Q: The very first residue of acylphosphatase, a methionine, lies in the site this antibody Fv faces.

The target is: MFRIHVMVSGDVQGVWFRISTQDKANELGLTGWVKNLFSNAVEIVAEGDMDNLALLAGWLQDGPPNATVDKISIEWEEKEESEFSSFEIHR

The starting design is: VH: EVQLQQSGAELVKPGASVKISCKASGYSFKDNLMNWVKQSRGKSLEWIGYIVSNGDITNYNQRFKGKATLTVDKSSSTAYIQLNSLTSEDSAVYYCARYVPPRGKTEQYWGQGTSVTVSS VL: DIVMTQTTSSLSASLGDRVTISCRASQDVGNYLNWYQQKPDGTVKLLLYYVSNLASGVPSRFSGSGSGTDYSLTISNLEPEDIATYYCQQKRSIPSTFGGGTKLEIK

The two are predicted to dock like this:
Amino acid sequence: MFRIHVMVSGDVQGVWFRISTQDKANELGLTGWVKNLFSNAVEIVAEGDMDNLALLAGWLQDGPPNATVDKISIEWEEKEESEFSSFEIHR
Amino acid sequence: EVQLQQSGAELVKPGASVKISCKASGYSFKDNLMNWVKQSRGKSLEWIGYIVSNGDITNYNQRFKGKATLTVDKSSSTAYIQLNSLTSEDSAVYYCARYVPPRGKTEQYWGQGTSVTVSS
Amino acid sequence: DIVMTQTTSSLSASLGDRVTISCRASQDVGNYLNWYQQKPDGTVKLLLYYVSNLASGVPSRFSGSGSGTDYSLTISNLEPEDIATYYCQQKRSIPSTFGGGTKLEIK
Repeated sequence: MFRIHVMVSGDVQGVWFRISTQDKANELGLTGWVKNLFSNAVEIVAEGDMDNLALLAGWLQDGPPNATVDKISIEWEEKEESEFSSFEIHR
Repeated sequence: EVQLQQSGAELVKPGASVKISCKASGYSFKDNLMNWVKQSRGKSLEWIGYIVSNGDITNYNQRFKGKATLTVDKSSSTAYIQLNSLTSEDSAVYYCARYVPPRGKTEQYWGQGTSVTVSS
Repeated sequence: DIVMTQTTSSLSASLGDRVTISCRASQDVGNYLNWYQQKPDGTVKLLLYYVSNLASGVPSRFSGSGSGTDYSLTISNLEPEDIATYYCQQKRSIPSTFGGGTKLEIK
């Protein structure tokens, strides 16, 4: 059981980034959240299977069609238990 | 139909390098996560690592860092493992395996294996 | 690394038998446990994922159970095609690790 903490920057707000991330996370059976930051970045926390998290990280390299991802950072953490029961969009 | 076709057997001398290919067909390589697994004669399977095609995201078993390098060529739908500085301990069958995430039922597709023999 | 132990390395059974193959983890691996079948020709297939879920195309005579550190694969109604070596794998921690295998022979 793993967690990733992802920061995505670029032209990534106002382009359906959060809802597209939720859709992809649900497709991959992942839990967690996504939110916009003041800094024109998007922050993602996701938990689940290592392989599914890697696939989400791959998708985040490009994001949805209208996004431009300039920089992405990914931090991995091994977890004992999941902290989330669904994948939510946060304010 | 998903198929993974690996390159043929290799017989090499100690200190050499080899590059094994794993060509995928029957699915989109964009969302590809490819695992590589080693099996020495008379021993169990050993996970080497994976590569995700988009972004070339890799994760390695620490034991294979410096020994193995995973790459992909998206234009040919082919994944590669390069093994460097070969010794007799590297003699094994090497498998590629594609992970397909759950959507009802999980599937994995394995290549046929590539035998590498390192002899002095 | 998490060590996966299959104490029975070889096993003989008759057609139609029920066989149970054991796998023990050196620490709790939760639901992150898979089972694989390797045929004598080297062909490998995923049988079970998340302990008890059948992979696509796997017959219902295969079943899995266990939790914590103790897991098992059960094959009911053995058929000739079940001649193979069976491996457990944990995906709880990096590196992912496999058990030593249990070779099943049918007599």

How do they meet?

A: Every structure and binding outcome here is computed rather than measured. Numbering is sequential along each chain; binder residues carry VH or VL, and unlabelled residues are the target's. VH covers the helix from Met50 to Asp62, while VL meets Met1, Phe2 and the acidic Asp49, Asp51, Glu78 and Glu80.

Q: Suppose the first step changes VH asparagine 32 to lysine and VH glycine 55 to serine. Is that an upgrade?

A: No, a large predicted downgrade. VH Asn32 in CDR-H1 only grazes Leu55, as VH Gly55 in CDR-H2 does Gln61. The variant has no reliable placement, which such light contacts do not explain.

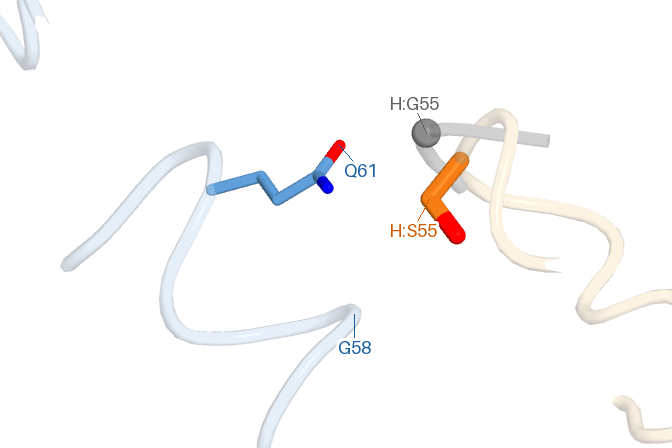
VH glycine 55 to serine is shown near Gly58 and Gln61, with the old residue gray, the new one orange and target residues blue. In every panel, a dashed line is a polar contact in that particular model; the text counts only contacts that most of the models share.

Q: Is binding gained or reduced with VH proline 101 to phenylalanine and VL isoleucine 94 to arginine?

A: Gained, in the prediction, so this becomes the parent for further mutations. In CDR-H3, VH Phe101 keeps Leu28 and trades Leu55 for Asn52. In CDR-L3, the longer VL Arg94 keeps Phe2 and Met50 and reaches Trp76. VH Asp31 gains a salt bridge to Lys24, while VH Arg103 loses one to Glu27. Either mutation could carry the benefit.

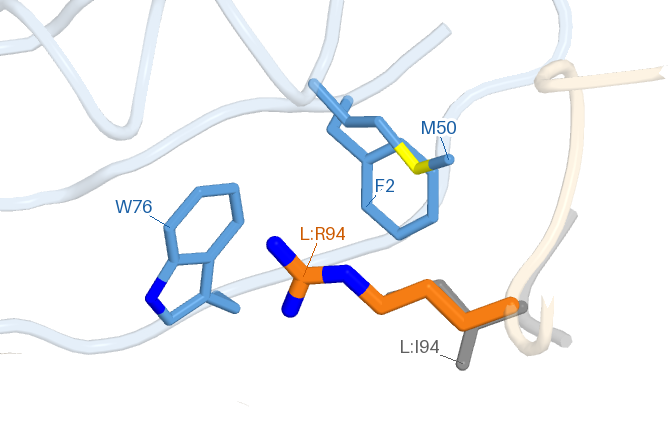
VL isoleucine 94 to arginine is shown with Phe2, Met50 and Trp76.

Q: Are VH aspartate 31 to tyrosine, VH tyrosine 99 to glycine and VH phenylalanine 101 to tyrosine predicted to improve on the parent?

A: No, they are a long way backward, with no dependable pose. In the parent, VH Tyr99 of CDR-H3 lies against Asp51 and Leu55 and hydrogen-bonds to Asn52. Glycine has no side chain for that job, and VH Tyr31 has no charge to pair with Lys24.

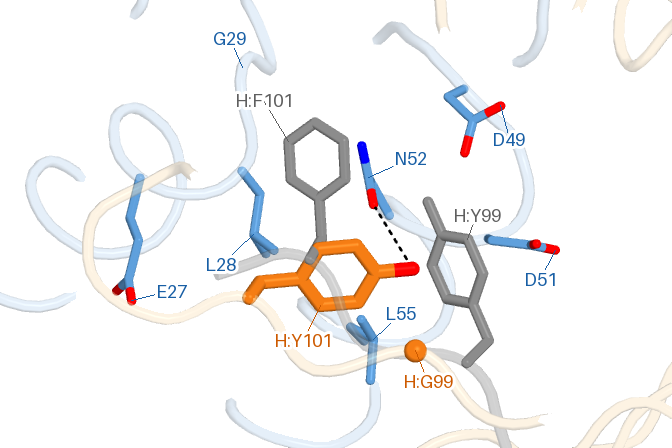
VH phenylalanine 101 to tyrosine and VH tyrosine 99 to glycine appear with Leu28, Asp51, Asn52 and Leu55.

Q: Would a variant with VH proline 102 to lysine, VH threonine 106 to valine and VL proline 95 to threonine bind the target better or worse than the parent?

A: Better, as modelled, and this is the new parent. None of these CDR3 positions touches the target steadily, before or after. VH Ile57 shifts from Ile74 to Ala54, and VL Lys91 loses its salt bridge to Asp49. Removing prolines may relax the loops, but the contacts do not explain the gain.

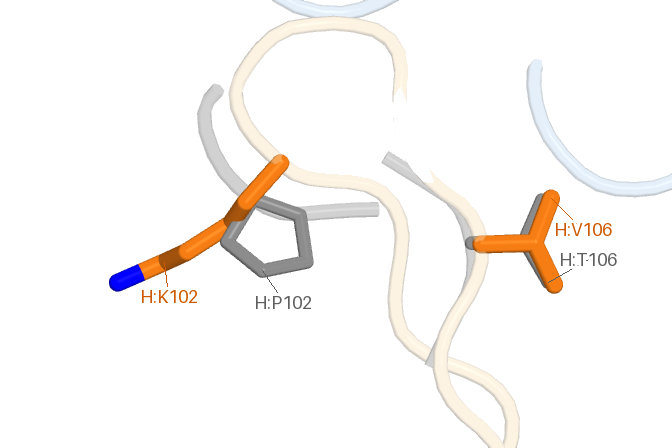
VH proline 102 to lysine and VH threonine 106 to valine appear with no target residue close enough to draw.

Q: Which direction does binding move with VH leucine 33 to alanine, VL serine 93 to phenylalanine and VL arginine 94 to tyrosine?

A: Sharply downward in the prediction, and no clear pose emerges. Alanine shortens the side chain resting on Asp51, while two adjacent rings may crowd the surface around Phe2 and Met50.

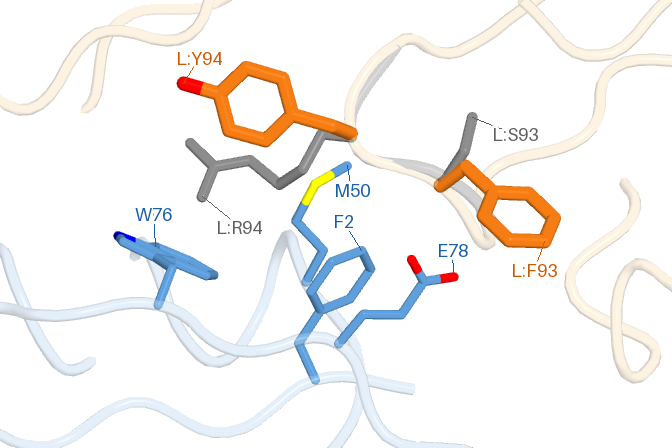
VL arginine 94 to tyrosine and VL serine 93 to phenylalanine are overlaid on the parent's pose beside Phe2, Met50, Trp76 and Glu78.

Q: Suppose a step takes VH aspartate 31 to asparagine, VH isoleucine 57 to valine and VL arginine 92 to tyrosine. An upgrade?

A: No, a steep computed downgrade, with the placement uncertain. The charges that pair with Lys24 and Glu78 both disappear, a plausible cost. Valine also trims the CDR-H2 side chain covering Ala54, Ala57 and Gln61.

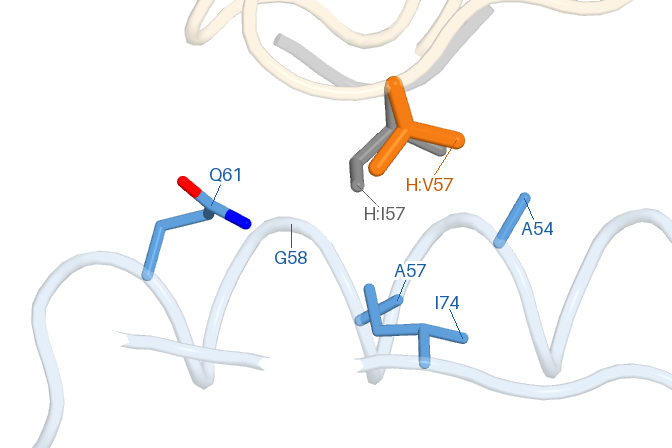
VH isoleucine 57 to valine is overlaid on the parent's pose near Ala54, Ala57 and Gln61.

Q: Is binding gained or reduced with VH phenylalanine 101 to leucine, VL serine 93 to methionine and VL arginine 94 to isoleucine?

A: Greatly reduced, by prediction. VH Leu101 keeps Leu28 but not Asn52, and VL Ile94 falls short of Trp76. VL Met93 settles against Glu78 as VL Arg92 loses its salt bridge there, perhaps a poor trade for a carboxylate.

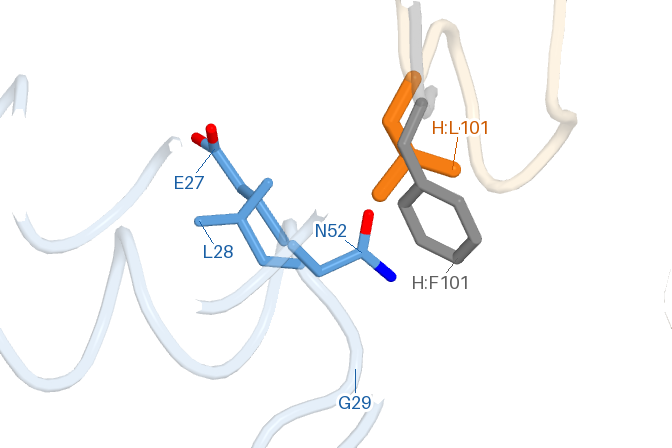
VH phenylalanine 101 to leucine is shown with Glu27, Leu28, Gly29 and Asn52.

Q: Do VH asparagine 59 to tryptophan, VH tyrosine 99 to leucine and VL arginine 94 to tyrosine improve on the parent?

A: No, they are a major predicted setback. VH Trp59 in CDR-H2 adds packing against Met50 and Trp76, and VL Tyr94 keeps the arginine's partners. But VH Leu99 merely brushes Asp51, and VH Phe101 leaves Leu28 and Asn52. The extra packing apparently cannot offset a loosened CDR-H3.

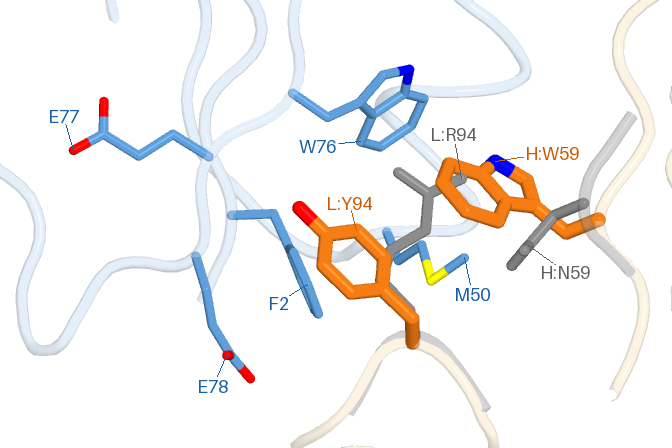
VL arginine 94 to tyrosine and VH asparagine 59 to tryptophan appear with Phe2, Met50 and Trp76.

Q: Is binding better or worse with VH isoleucine 57 to threonine, VL tyrosine 32 to leucine and VL tyrosine 50 to methionine?

A: Far worse, as computed, and the pose changes. VL Tyr32 in CDR-L1 packs against Met1 and Asp49, and VL Tyr50 in CDR-L2 hydrogen-bonds to Asp49. Their nonpolar replacements, probably ill suited to that acid, end up by Asn52 and Leu28, while VH Thr57 lands on Phe2.

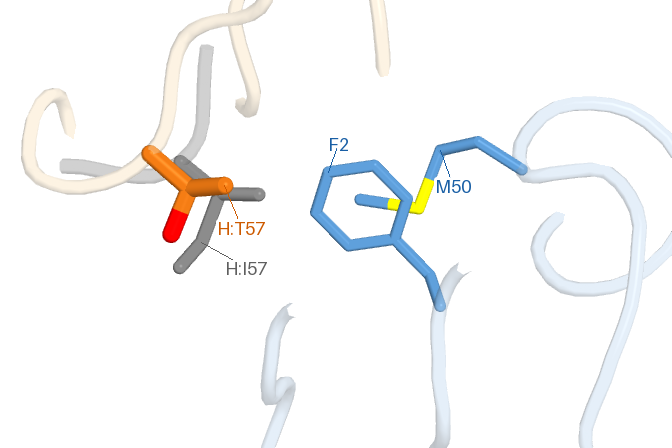
VH isoleucine 57 to threonine appears near Phe2 and Met50, with the parent overlaid on the new pose.

Q: Which way does binding move with VH asparagine 32 to methionine and VL arginine 92 to lysine?

A: Predicted binding stays about flat, so the parent stands. VH Met32 still only skims Leu55. VL Lys92 pairs with Glu80, replacing the arginine's salt bridge to Glu78 and hydrogen bond to the Lys79 backbone. Either positive residue seems to suit this acidic edge.

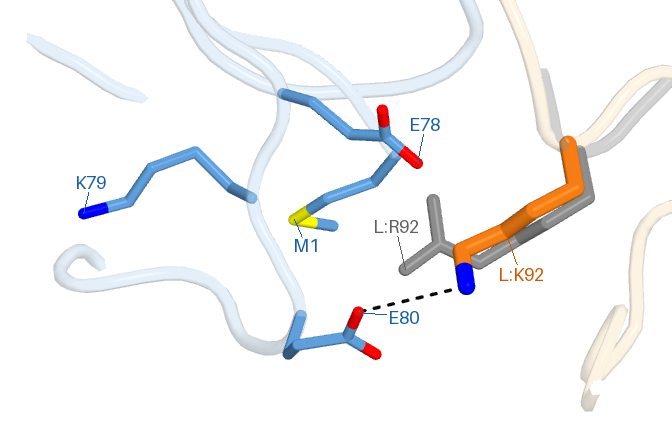
VL arginine 92 to lysine is shown with Met1, Glu78, Lys79 and Glu80.

Q: Suppose the mutations are VH isoleucine 57 to tryptophan, VH phenylalanine 101 to asparagine and VL tyrosine 32 to lysine. Is that an upgrade?

A: No, a large modelled downgrade. VH Trp57 trades Ala57 and Gln61 for Ile74, VH Asn101 hydrogen-bonds to Asn52 but loses Leu28, and VL Lys32 pairs with Asp49 but loses Met1. The new polar bonds may not repay the lost packing.

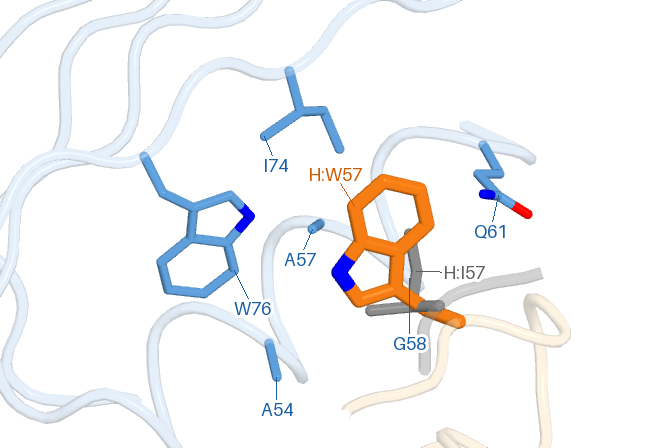
VH isoleucine 57 to tryptophan is shown with Ala54, Ala57, Gln61 and Ile74.

Q: Is binding gained or reduced with VH asparagine 32 to serine, VH tyrosine 99 to lysine and VL serine 93 to methionine?

A: Much reduced, in the prediction. VH Lys99 forms salt bridges with Asp49 and Asp51 but gives up Asn52 and Leu55, while VL Tyr32 and VL Tyr50 both lose Asp49. Matching the target's charge seems no substitute for those tyrosine contacts.

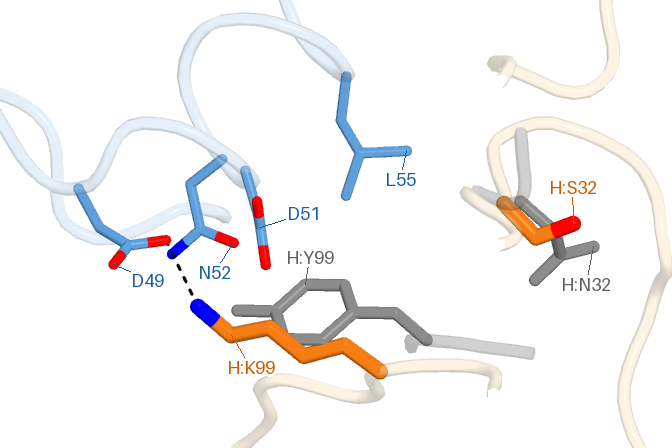
VH tyrosine 99 to lysine and VH asparagine 32 to serine appear with Asp49, Asp51, Asn52 and Leu55.

Q: Are VH tyrosine 50 to alanine and VL serine 93 to isoleucine expected to be an improvement?

A: No, they fall far behind. VH Tyr50 in CDR-H2 rests on Ala54, whereas VH Ala50 hardly reaches Met50, and VL Ile93 finds no lasting partner. The pose changes, suggesting that the ring helps seat the helix.

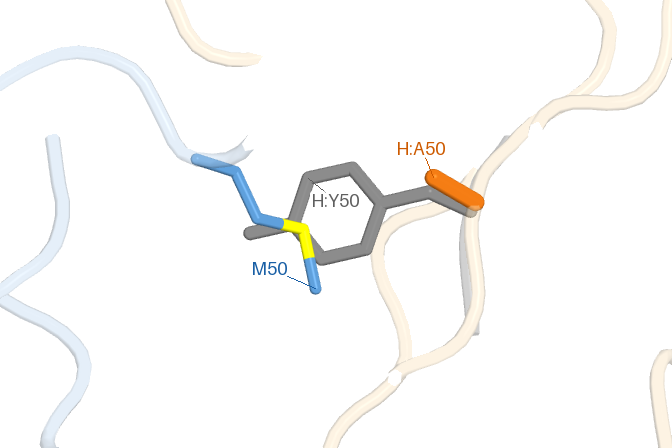
VH tyrosine 50 to alanine appears near Met50, with the parent overlaid on the new pose.

Q: Would a variant with VH asparagine 32 to tyrosine, VH tyrosine 99 to phenylalanine and VH phenylalanine 101 to proline bind better or worse?

A: Much worse, as modelled. VH Phe99 keeps Asp51 and Leu55 but lacks the hydroxyl that bonds to Asn52, and VH Pro101 also leaves Asn52. Losing both holds on that residue is a plausible cause.

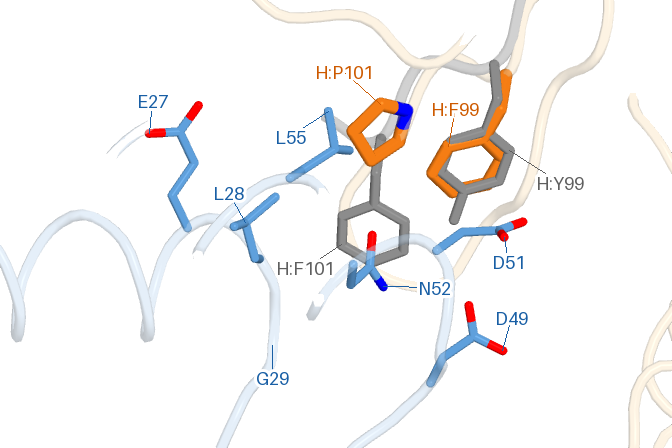
VH tyrosine 99 to phenylalanine and VH phenylalanine 101 to proline appear with Leu28, Asp51, Asn52 and Leu55.

Q: Which direction does binding move with VH asparagine 32 to isoleucine, VH valine 100 to threonine and VH arginine 103 to tyrosine?

A: Upward, by prediction, giving a new parent. Where the arginine has no stable partner, VH Tyr103 lies against Asn26 and Glu27 and makes a backbone-to-backbone hydrogen bond with Glu27, which VH Lys102 now touches too. VH Ile32 only grazes Leu55, and VH Thr100 makes no steady contact. The wider CDR-H3 footprint may explain the gain, though no mutation is isolated.

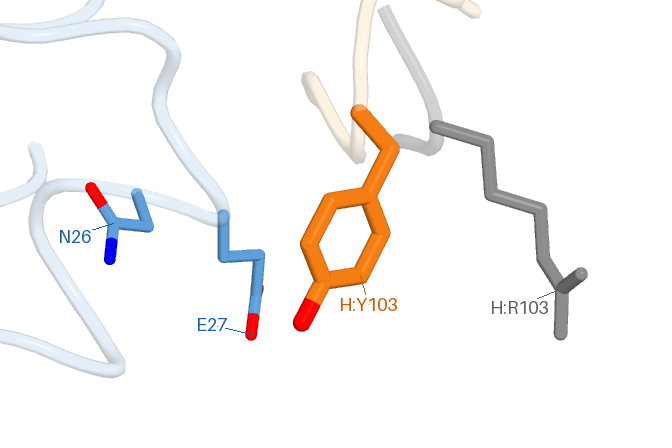
VH arginine 103 to tyrosine is shown with Asn26 and Glu27.

Q: Suppose a step changes VH tyrosine 99 to phenylalanine and VH tyrosine 103 to glutamate. An upgrade?

A: No, a predicted downgrade. The hydrogen bond to Asn52 goes, and VH Glu103 lets go of Asn26 and Glu27, possibly repelled by the like charge. VH Lys102 loses Glu27 as well.

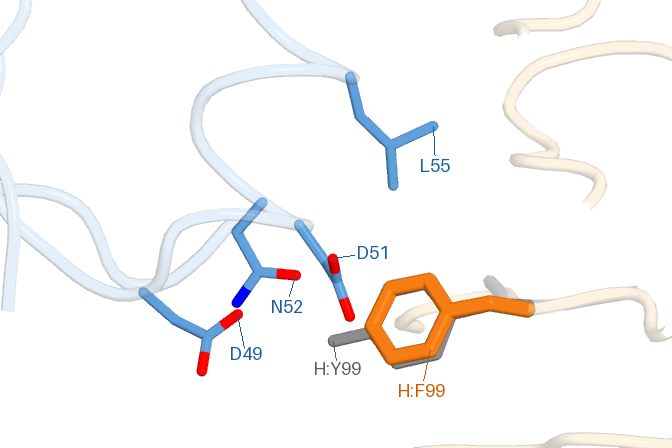
VH tyrosine 99 to phenylalanine is shown with Asp49, Asp51, Asn52 and Leu55.

Q: Is binding gained or reduced with VH tyrosine 99 to phenylalanine, VH lysine 102 to glycine and VL tyrosine 32 to arginine?

A: Heavily reduced, as computed. VL Arg32 pairs with Asp49 but loses Met1. VH Phe99 scarcely meets Asp51, and VH Tyr103 loses Asn26 and its backbone bond to Glu27. Glycine may leave the loop too flexible.

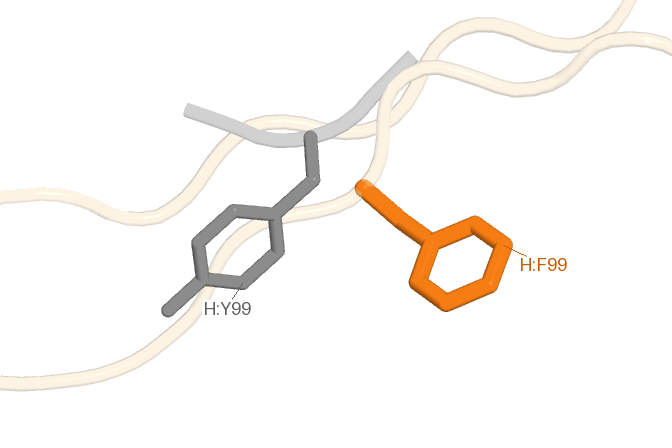
VH tyrosine 99 to phenylalanine appears with the parent overlaid on the new pose and no target residue close enough to draw.

Q: Which design is best overall?

A: The parent that introduces VH Tyr103, with a confidently modelled interface and far better predicted binding than the start. It also carries VH Ile32, VH Thr100, VH Phe101, VH Lys102, VH Val106, VL Arg94 and VL Thr95.

Its sequence is: VH: EVQLQQSGAELVKPGASVKISCKASGYSFKDILMNWVKQSRGKSLEWIGYIVSNGDITNYNQRFKGKATLTVDKSSSTAYIQLNSLTSEDSAVYYCARYTFKYGKVEQYWGQGTSVTVSS VL: DIVMTQTTSSLSASLGDRVTISCRASQDVGNYLNWYQQKPDGTVKLLLYYVSNLASGVPSRFSGSGSGTDYSLTISNLEPEDIATYYCQQKRSRTSTFGGGTKLEIK

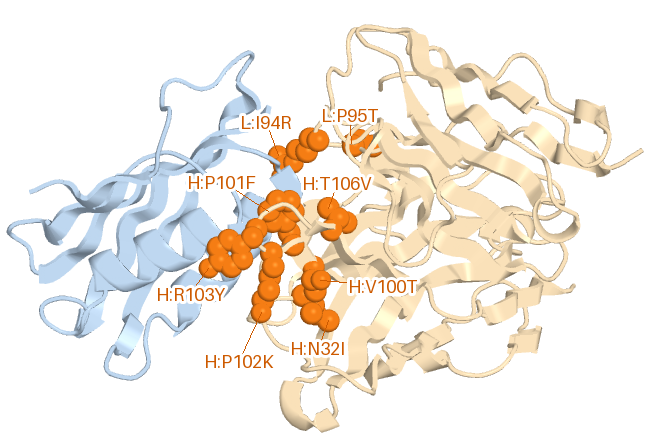
The final complex shows the target in pale blue, the binder in pale orange and side chains that differ from the start as orange spheres.

Q: What does this target want from a binder?

A: The mutations come in groups, so each preference is an inference. The predictions favor an aromatic CDR-H3: VH Tyr99 with its ring on Asp51 and Leu55 and its hydroxyl at Asn52, VH Phe101 spanning Leu28 and Asn52, and VH Tyr103 along Asn26 and Glu27. Around it, they favor VH Leu33, VH Tyr50 and VH Ile57 against the helix, VL Tyr32 and VL Tyr50 at Asp49, and the long VL Arg94 over Phe2 and Met50. At the edges, VH Asp31 suits Lys24, and a positive residue at VL 92 suits Glu78 and Glu80.

They disfavor shrinking the side chains on the helix, trading tyrosines for salt bridges at Asp49 and Asp51, and placing an acid beside Glu27. Every variant that replaces VH Tyr99, even with phenylalanine, is predicted to bind worse.